The target was a NEAT domain-containing protein from Staphylococcus aureus, with this sequence: PVAKAEVKSYPSVDQSVQKAIKNPEVQDKAHNDSNSRPIDFEMKKEDGKQQFYHYASTVKPARVIFNNNKSEVELGLQTASTWMKFEIYECDKKLPVKLVSYDTAKDYAYIRFPVSNGTKEVKIVSSIELSGKERKYDNTIMKFAQPITNKASDFKNDEDYKTEKLLAPYNKAKTLERQIYELKKIQDKLPEKL

The starting design was a 93-residue minibinder: SIEELIEDFEEVLELAKEISEEAPKRSAPVIRLIEHLSDLMEILEERLEEYKKSGVSKEKIEKLTKKRDELKKQMKELIQKEINKLKKIKEKQ

Folding the sequences together gives this model.
Amino acid sequence: PVAKAEVKSYPSVDQSVQKAIKNPEVQDKAHNDSNSRPIDFEMKKEDGKQQFYHYASTVKPARVIFNNNKSEVELGLQTASTWMKFEIYECDKKLPVKLVSYDTAKDYAYIRFPVSNGTKEVKIVSSIELSGKERKYDNTIMKFAQPITNKASDFKNDEDYKTEKLLAPYNKAKTLERQIYELKKIQDKLPEKL
Amino acid sequence: SIEELIEDFEEVLELAKEISEEAPKRSAPVIRLIEHLSDLMEILEERLEEYKKSGVSKEKIEKLTKKRDELKKQMKELIQKEINKLKKIKEKQ
Repeated sequence: PVAKAEVKSYPSVDQSVQKAIKNPEVQDKAHNDSNSRPIDFEMKKEDGKQQFYHYASTVKPARVIFNNNKSEVELGLQTASTWMKFEIYECDKKLPVKLVSYDTAKDYAYIRFPVSNGTKEVKIVSSIELSGKERKYDNTIMKFAQPITNKASDFKNDEDYKTEKLLAPYNKAKTLERQIYELKKIQDKLPEKL
Repeated sequence: SIEELIEDFEEVLELAKEISEEAPKRSAPVIRLIEHLSDLMEILEERLEEYKKSGVSKEKIEKLTKKRDELKKQMKELIQKEINKLKKIKEKQ
């Protein structure tokens, strides 16, 4: 548990997002985090298939934050205002989740949670509200591309990470114009007659 | 199996449609889901071609082809909606 003056359970992510929406200074404050490394991850169902919503609705990469021989994972949650519940478990132990910042223009919430040295995956128990209907996701696995250790040197720094991604296709759709272009490309691959 | 691929496609398509309707600010997740749909459609096209070569019954191939065409239509409609949303956002910037 986080060391505070009082013993409390952590608020759900949806409560933290609503608080951030009402307090704009929290929304755009950059975290000052010079000792971090990027970490790729996948979102899987229990059967090993991709959990499309959780993968599609999270910022890539995540980051590992190193502090006093302990590690936290920082994850950006996209479509943040729709999350009704977002709990993270390490081997059945519920992890404390802290909201770091909220980007109102994008509706992204950045959260942090501690992990044990060597953790390869965490379980996410979540729900969202879309179209007036709650969707529950009780068994999503966030699987890290490598074990999360307490040593920054086990992870690529940002320069090496960017170099590796330049050798593989990156998502090029950063601007609105690029996003429109990429969508048109996909649309053009589909036959006209249906 | 091709049936599992179709089920995955329909699941992703339904989610993308719902996110698109609920959240005009949420284009990045919808775009990423559309990218997944594109990948799934490419695989579906390859599997259908394999079925045609393998001698799977004409009736089954016709049914699968009709299903594929229906999914393409829905995918095209979703993409056009998302393009329109992005253009409106760009105009306000």

The binder's first two helices met a target surface that included Phe52, Tyr53, Asp107 and Leu130. Its third helix, with part of the second, lay along a target helix bearing Ile180, Leu183 and Gln187. All structures and binding outcomes here were computational estimates, and none was measured.

The first variant changed binder glutamate 18 to tyrosine, glutamate 22 to asparagine and leucine 86 to aspartate. Both glutamates had touched target Leu130, with Glu18 also pairing with Arg135 and Glu22 hydrogen-bonding to Ser131. Leu86 had rested on target Gln179 and Ile180. Predicted affinity was far lower. No reliable pose emerged, though a charge beside nonpolar Ile180 was one plausible cost.

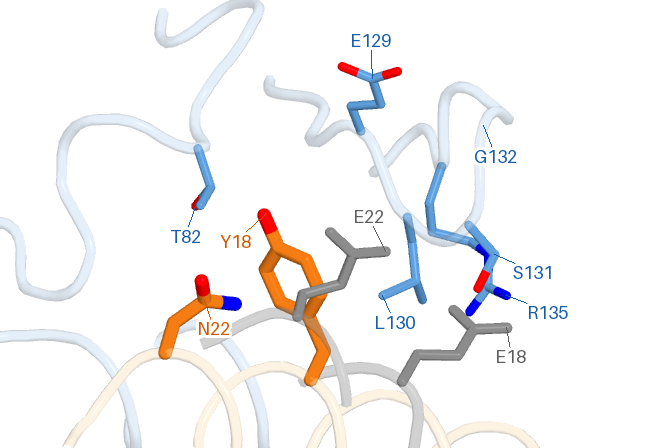
Glutamate 18 to tyrosine and glutamate 22 to asparagine, with old side chains gray, new ones orange, and target residues including Leu130, Ser131 and Arg135 blue. The close-ups each come from a single predicted structure, whose polar contacts are dashed; the text counts only contacts that most of the models share.

Next came glutamate 14 to leucine and leucine 40 to isoleucine. Glu14 had grazed target Arg135, while Leu40 had packed against target Phe52. The calculation disfavored the pair. The binder could not be placed with confidence, so contacts offered no explanation.

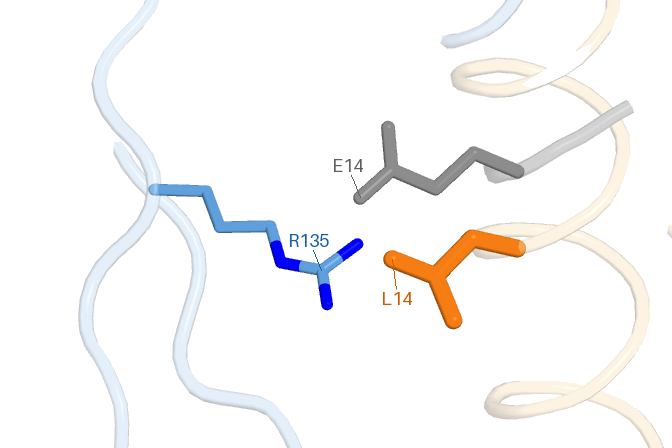
Glutamate 14 to leucine, with target Arg135.

Another variant combined arginine 32 to tryptophan, methionine 75 to leucine and glutamine 80 to histidine. On the target, Arg32 had contacted Ala56 and the Thr58 backbone, Met75 had touched Leu190, and Gln80 had hydrogen-bonded to Gln187. This was expected to be a weaker binder. Its pose was uncertain, leaving lost hydrogen bonds only a possible cause.

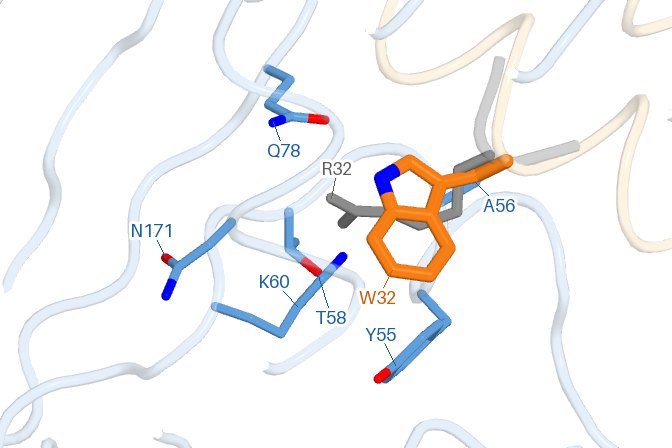
Arginine 32 to tryptophan, with target Ala56, Thr58 and Lys60.

The starting design then received lysine 25 to arginine and alanine 28 to proline in its second helix. Lys25 had hydrogen-bonded to the backbone of target Thr104, and Ala28 had brushed target Gln78 and Tyr108. The modelled interaction got stronger, making this the best design so far. Arg25 kept the hydrogen bond, lay along target Ala105, Lys106 and Asp107, and formed a salt bridge with Asp107. Its broad, flat guanidinium group probably suited both backbone and carboxylate. Pro28 gained no contacts, but a contribution from it could not be excluded.

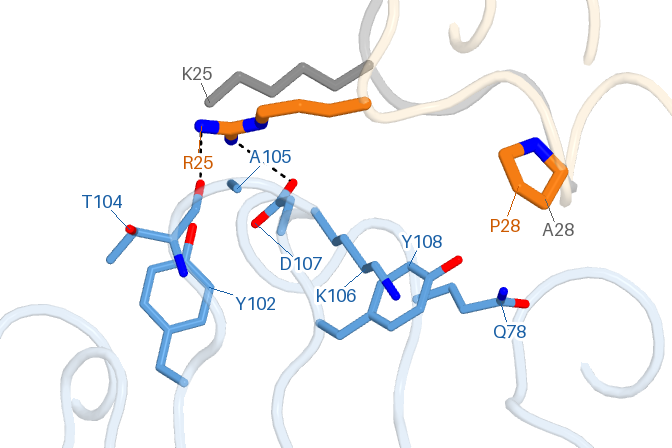
Lysine 25 to arginine and alanine 28 to proline, with target Gln78, Thr104, Asp107 and Tyr108.

On that background, isoleucine 79 to leucine altered a third-helix residue seated against target Leu183, Ile186 and Gln187. Predicted affinity was essentially unchanged, and Ile79 stayed. Leucine met the same partners, suggesting that this largely nonpolar patch accepted either shape.

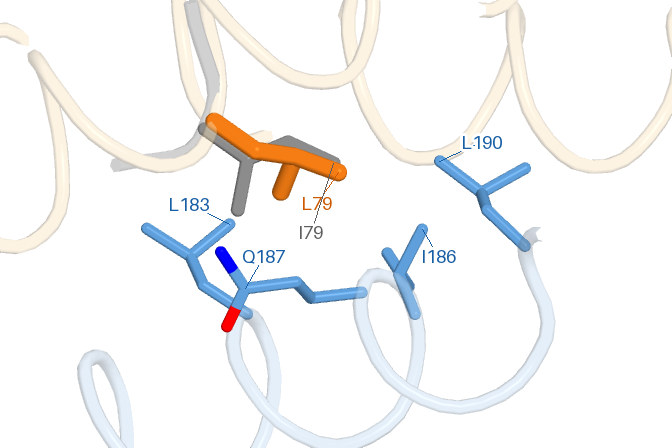
Isoleucine 79 to leucine, with target Leu183, Ile186 and Gln187.

One helical turn away, lysine 76 to tyrosine replaced a side chain that had leaned on target Leu190. The swap was predicted to improve binding and was carried forward. Tyr76 packed against both Gln187 and Leu190 of the target, and its backbone hydrogen-bonded to Gln187. The rigid ring likely covered this surface better than a flexible, charged chain.

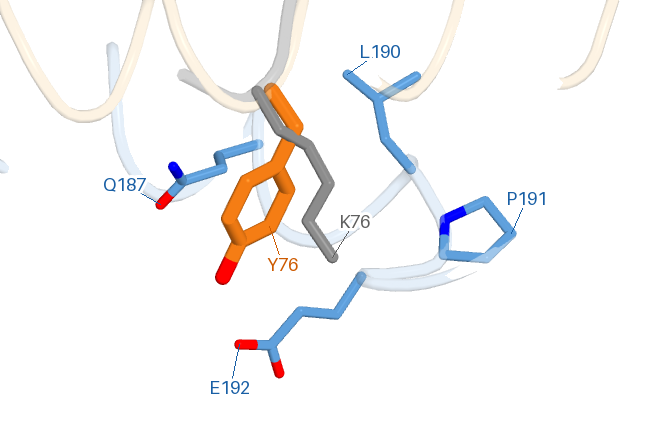
Lysine 76 to tyrosine, with target Gln187 and Leu190.

The following variant paired serine 27 to glycine with tyrosine 76 to lysine. Ser27 had lacked a consistent target partner, whereas Tyr76 had covered target Gln187 and Leu190. The modelled interaction got weaker. Lys76 gained a salt bridge to target Glu192 but left Gln187, and binder Arg25 lost its bridge to target Asp107. Removing the ring, loosening the second helix with glycine, or both could have been responsible.

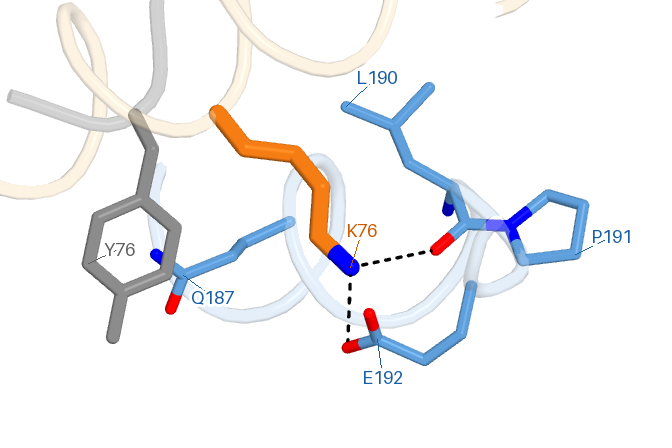
Tyrosine 76 to lysine, with target Gln187, Leu190 and Glu192.

Aspartate 69 to leucine was then tried with glutamine 80 to tyrosine. Asp69 had only skimmed target Leu194, and Gln80 had hydrogen-bonded to target Gln187. The calculation strongly disfavored this variant. Neither new side chain made more than glancing contact, and Gln187 lost its hydrogen bonds to binder positions 76 and 80. A bulky ring may have fitted poorly where an amide had served.

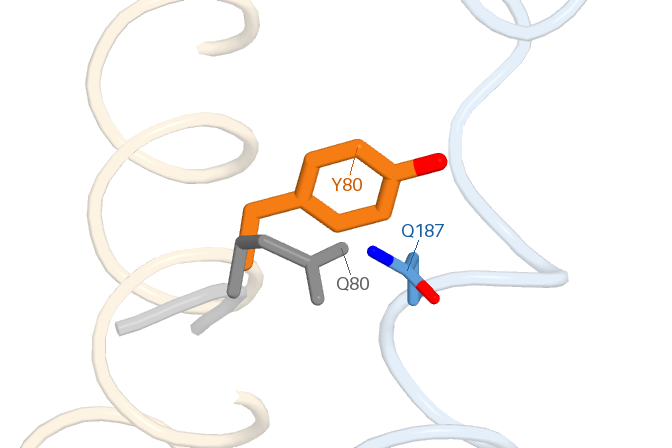
Glutamine 80 to tyrosine, with target Gln187.

A further variant carried glutamate 18 to isoleucine, arginine 25 to tryptophan and isoleucine 34 to tryptophan. On the target, Glu18 had met Leu130 and Arg135, Arg25 the stretch from Thr104 to Asp107, and Ile34 both Leu183 and Ile186. It was expected to be a much weaker binder. There was no dependable pose to inspect, but tryptophan could not supply arginine's charge and might have crowded position 34.

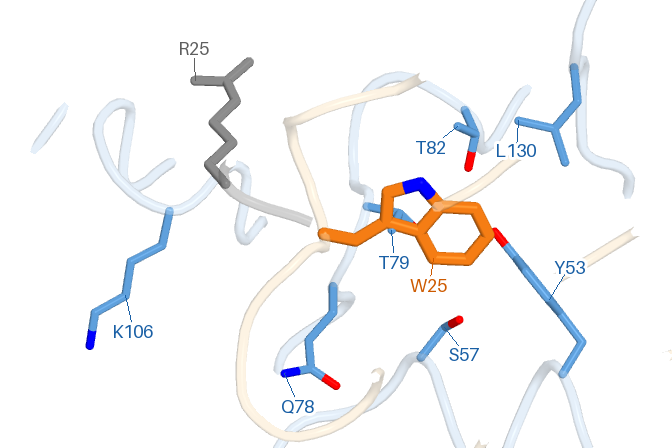
Arginine 25 to tryptophan, with the variant overlaid on the earlier design's pose and target Gln78, Thr79 and Lys106 drawn.

Leucine 33 to proline, leucine 86 to lysine and lysine 90 to arginine came together. Leu33 had touched target Phe52 and Ala56, Leu86 target Gln179 and Ile180, and Lys90 target Leu176 and Glu177. Predicted affinity fell steeply. Pro33 made no lasting contact, whereas Lys86 still lay against the target helix and Arg90 kept the salt bridge to Glu177. Proline, which disrupts backbone hydrogen bonding within a helix, was the likeliest cause, although it was not tested alone.

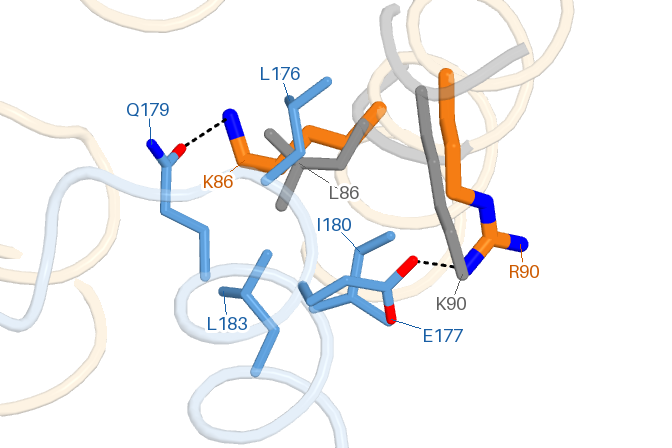
Leucine 86 to lysine and lysine 90 to arginine, with the old binder overlaid on the new pose beside target Glu177, Gln179 and Ile180.

The next swaps were arginine 25 to valine, isoleucine 79 to leucine and glutamate 82 to alanine. Arg25 had bonded to target Thr104 and Asp107, while Ile79 and Glu82 had both touched target Leu183. Together they were predicted to impair binding severely. Val25 and Ala82 scarcely reached the target, while Leu79 preserved its packing. Since Leu79 alone had been neutral, the shortened side chains probably explained the loss.

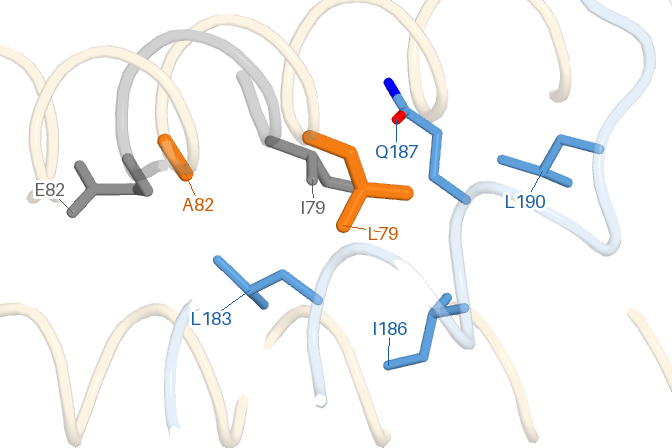
Isoleucine 79 to leucine and glutamate 82 to alanine, with target Leu183, Ile186 and Gln187.

In the first helix and adjoining loop, a variant changed glutamate 18 to leucine, isoleucine 19 to leucine and alanine 23 to serine. Glu18 had contacted target Leu130 and Arg135, Ile19 had touched target Tyr53 and Leu130, and Ala23 had no regular partner. Predicted affinity was higher, and all three swaps entered the best design so far. Leu18 stayed on Leu130 without the Arg135 salt bridge, Leu19 additionally reached target Thr79, and Ser23 remained unengaged. Binder Glu4 and Asp8 gained salt bridges to target Lys49 and Lys45, respectively. The helix may have settled more snugly, but no single swap could be credited.

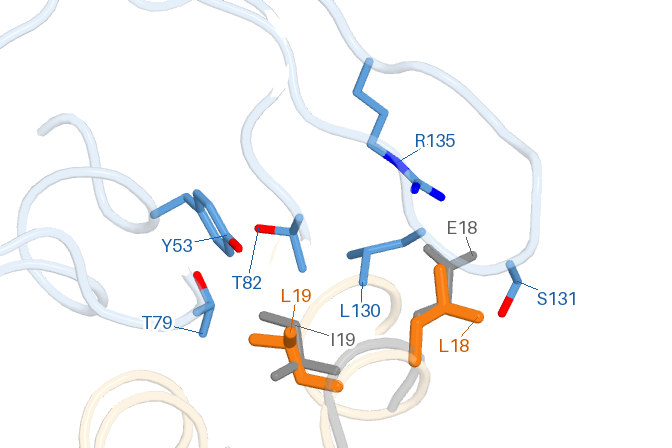
Isoleucine 19 to leucine and glutamate 18 to leucine, with target Tyr53, Thr79 and Leu130.

That design received leucine 18 to glutamate, lysine 72 to arginine and tyrosine 76 to lysine. On the target, Leu18 had touched Leu130, Lys72 had met Leu190 and Pro191, and Tyr76 had spanned Gln187, Leu190 and Leu194. The calculation disfavored the combination. Glu18 formed salt bridges with target Lys133 and Arg135, but Arg72 left Leu190, and Lys76 missed Gln187 and Leu194. The new charge pairs apparently did not repay the lost packing.

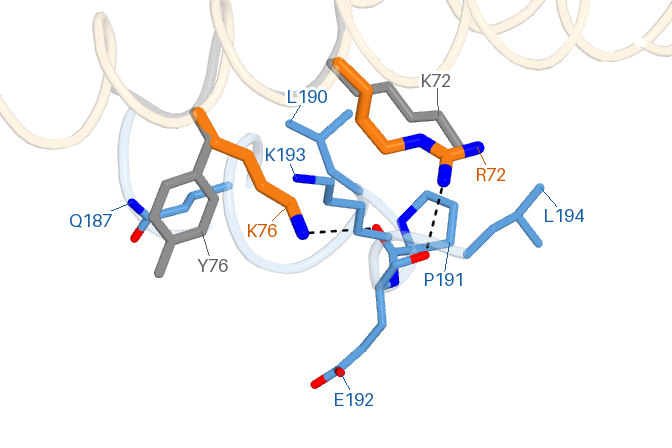
Tyrosine 76 to lysine and lysine 72 to arginine, with target Gln187, Leu190, Pro191 and Leu194.

Leucine 18 to glutamate and tyrosine 76 to lysine were also tried with Lys72 intact, replacing the same partners of target Leu130 and the Leu190 patch. The modelled interaction was weaker than in the best design so far. Glu18 paired with target Arg135, but Lys76 touched only Leu190, and binder Glu4 and Asp8 lost their salt bridges. Losing the ring probably contributed, while the share due to position 18 remained unresolved.

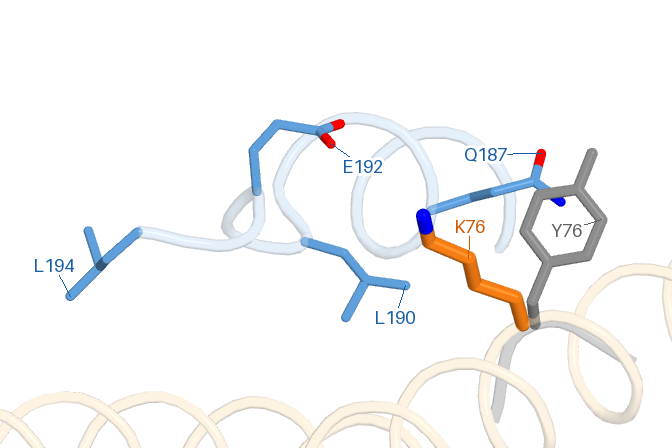
Tyrosine 76 to lysine, with target Gln187, Leu190 and Leu194.

Another variant joined glutamate 14 to glutamine, arginine 25 to leucine and glutamine 93 to tyrosine. Glu14 and Arg25 had formed salt bridges with target Arg135 and Asp107, respectively, and Gln93 had grazed target Leu176. These swaps were predicted to impair binding. Gln14 and Leu25 made only faint contact, and Tyr93 found no stable partner. The missing charge pairs were a likely reason.

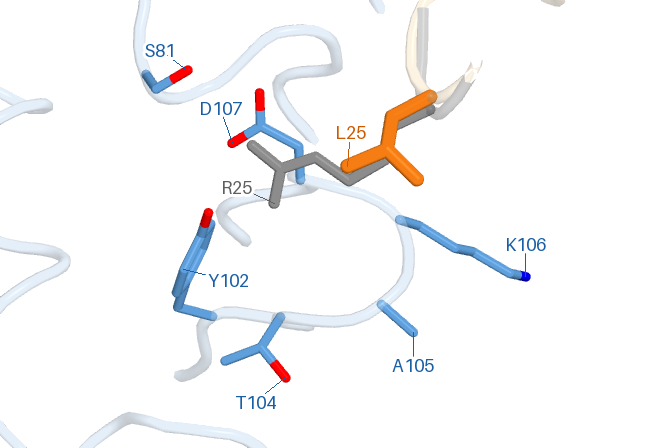
Arginine 25 to leucine, with target Thr104, Lys106 and Asp107.

The best design overall carried Leu18, Leu19, Ser23, Arg25, Pro28 and Tyr76. It had a confidently modelled interface and far higher predicted affinity than the start. Its sequence was: SIEELIEDFEEVLELAKLLSEESPRRSPPVIRLIEHLSDLMEILEERLEEYKKSGVSKEKIEKLTKKRDELKKQMYELIQKEINKLKKIKEKQ

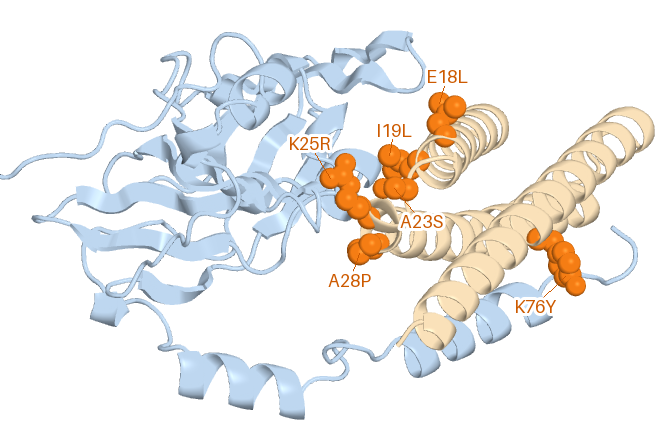
The final complex, with the target pale blue, the binder pale orange and side chains that differ from the start as orange spheres.

Against this target, the predictions favored broad nonpolar packing supported by well-placed polar groups. The clearest preference was for tyrosine over lysine at binder position 76, against target Gln187 and Leu190. Nearby, position 79 accepted isoleucine or leucine against target Leu183 and Ile186. Evidence from combined swaps pointed to arginine at 25 for target Thr104 and Asp107, leucines at 18 and 19 for target Leu130, and a hydrogen-bonding glutamine at 80. Favored designs also kept Leu33 and Leu40 near target Phe52, and Ile34 and Leu86 on the target helix.

The changes to avoid, each seen only alongside other swaps, were uncharged residues at binder position 25, glycine at 27, proline at 33, tryptophan at 32 or 34, rings at 80, alanine at 82 and charges at 86. A new salt bridge did not raise predicted affinity in any variant that gave up the ring at 76.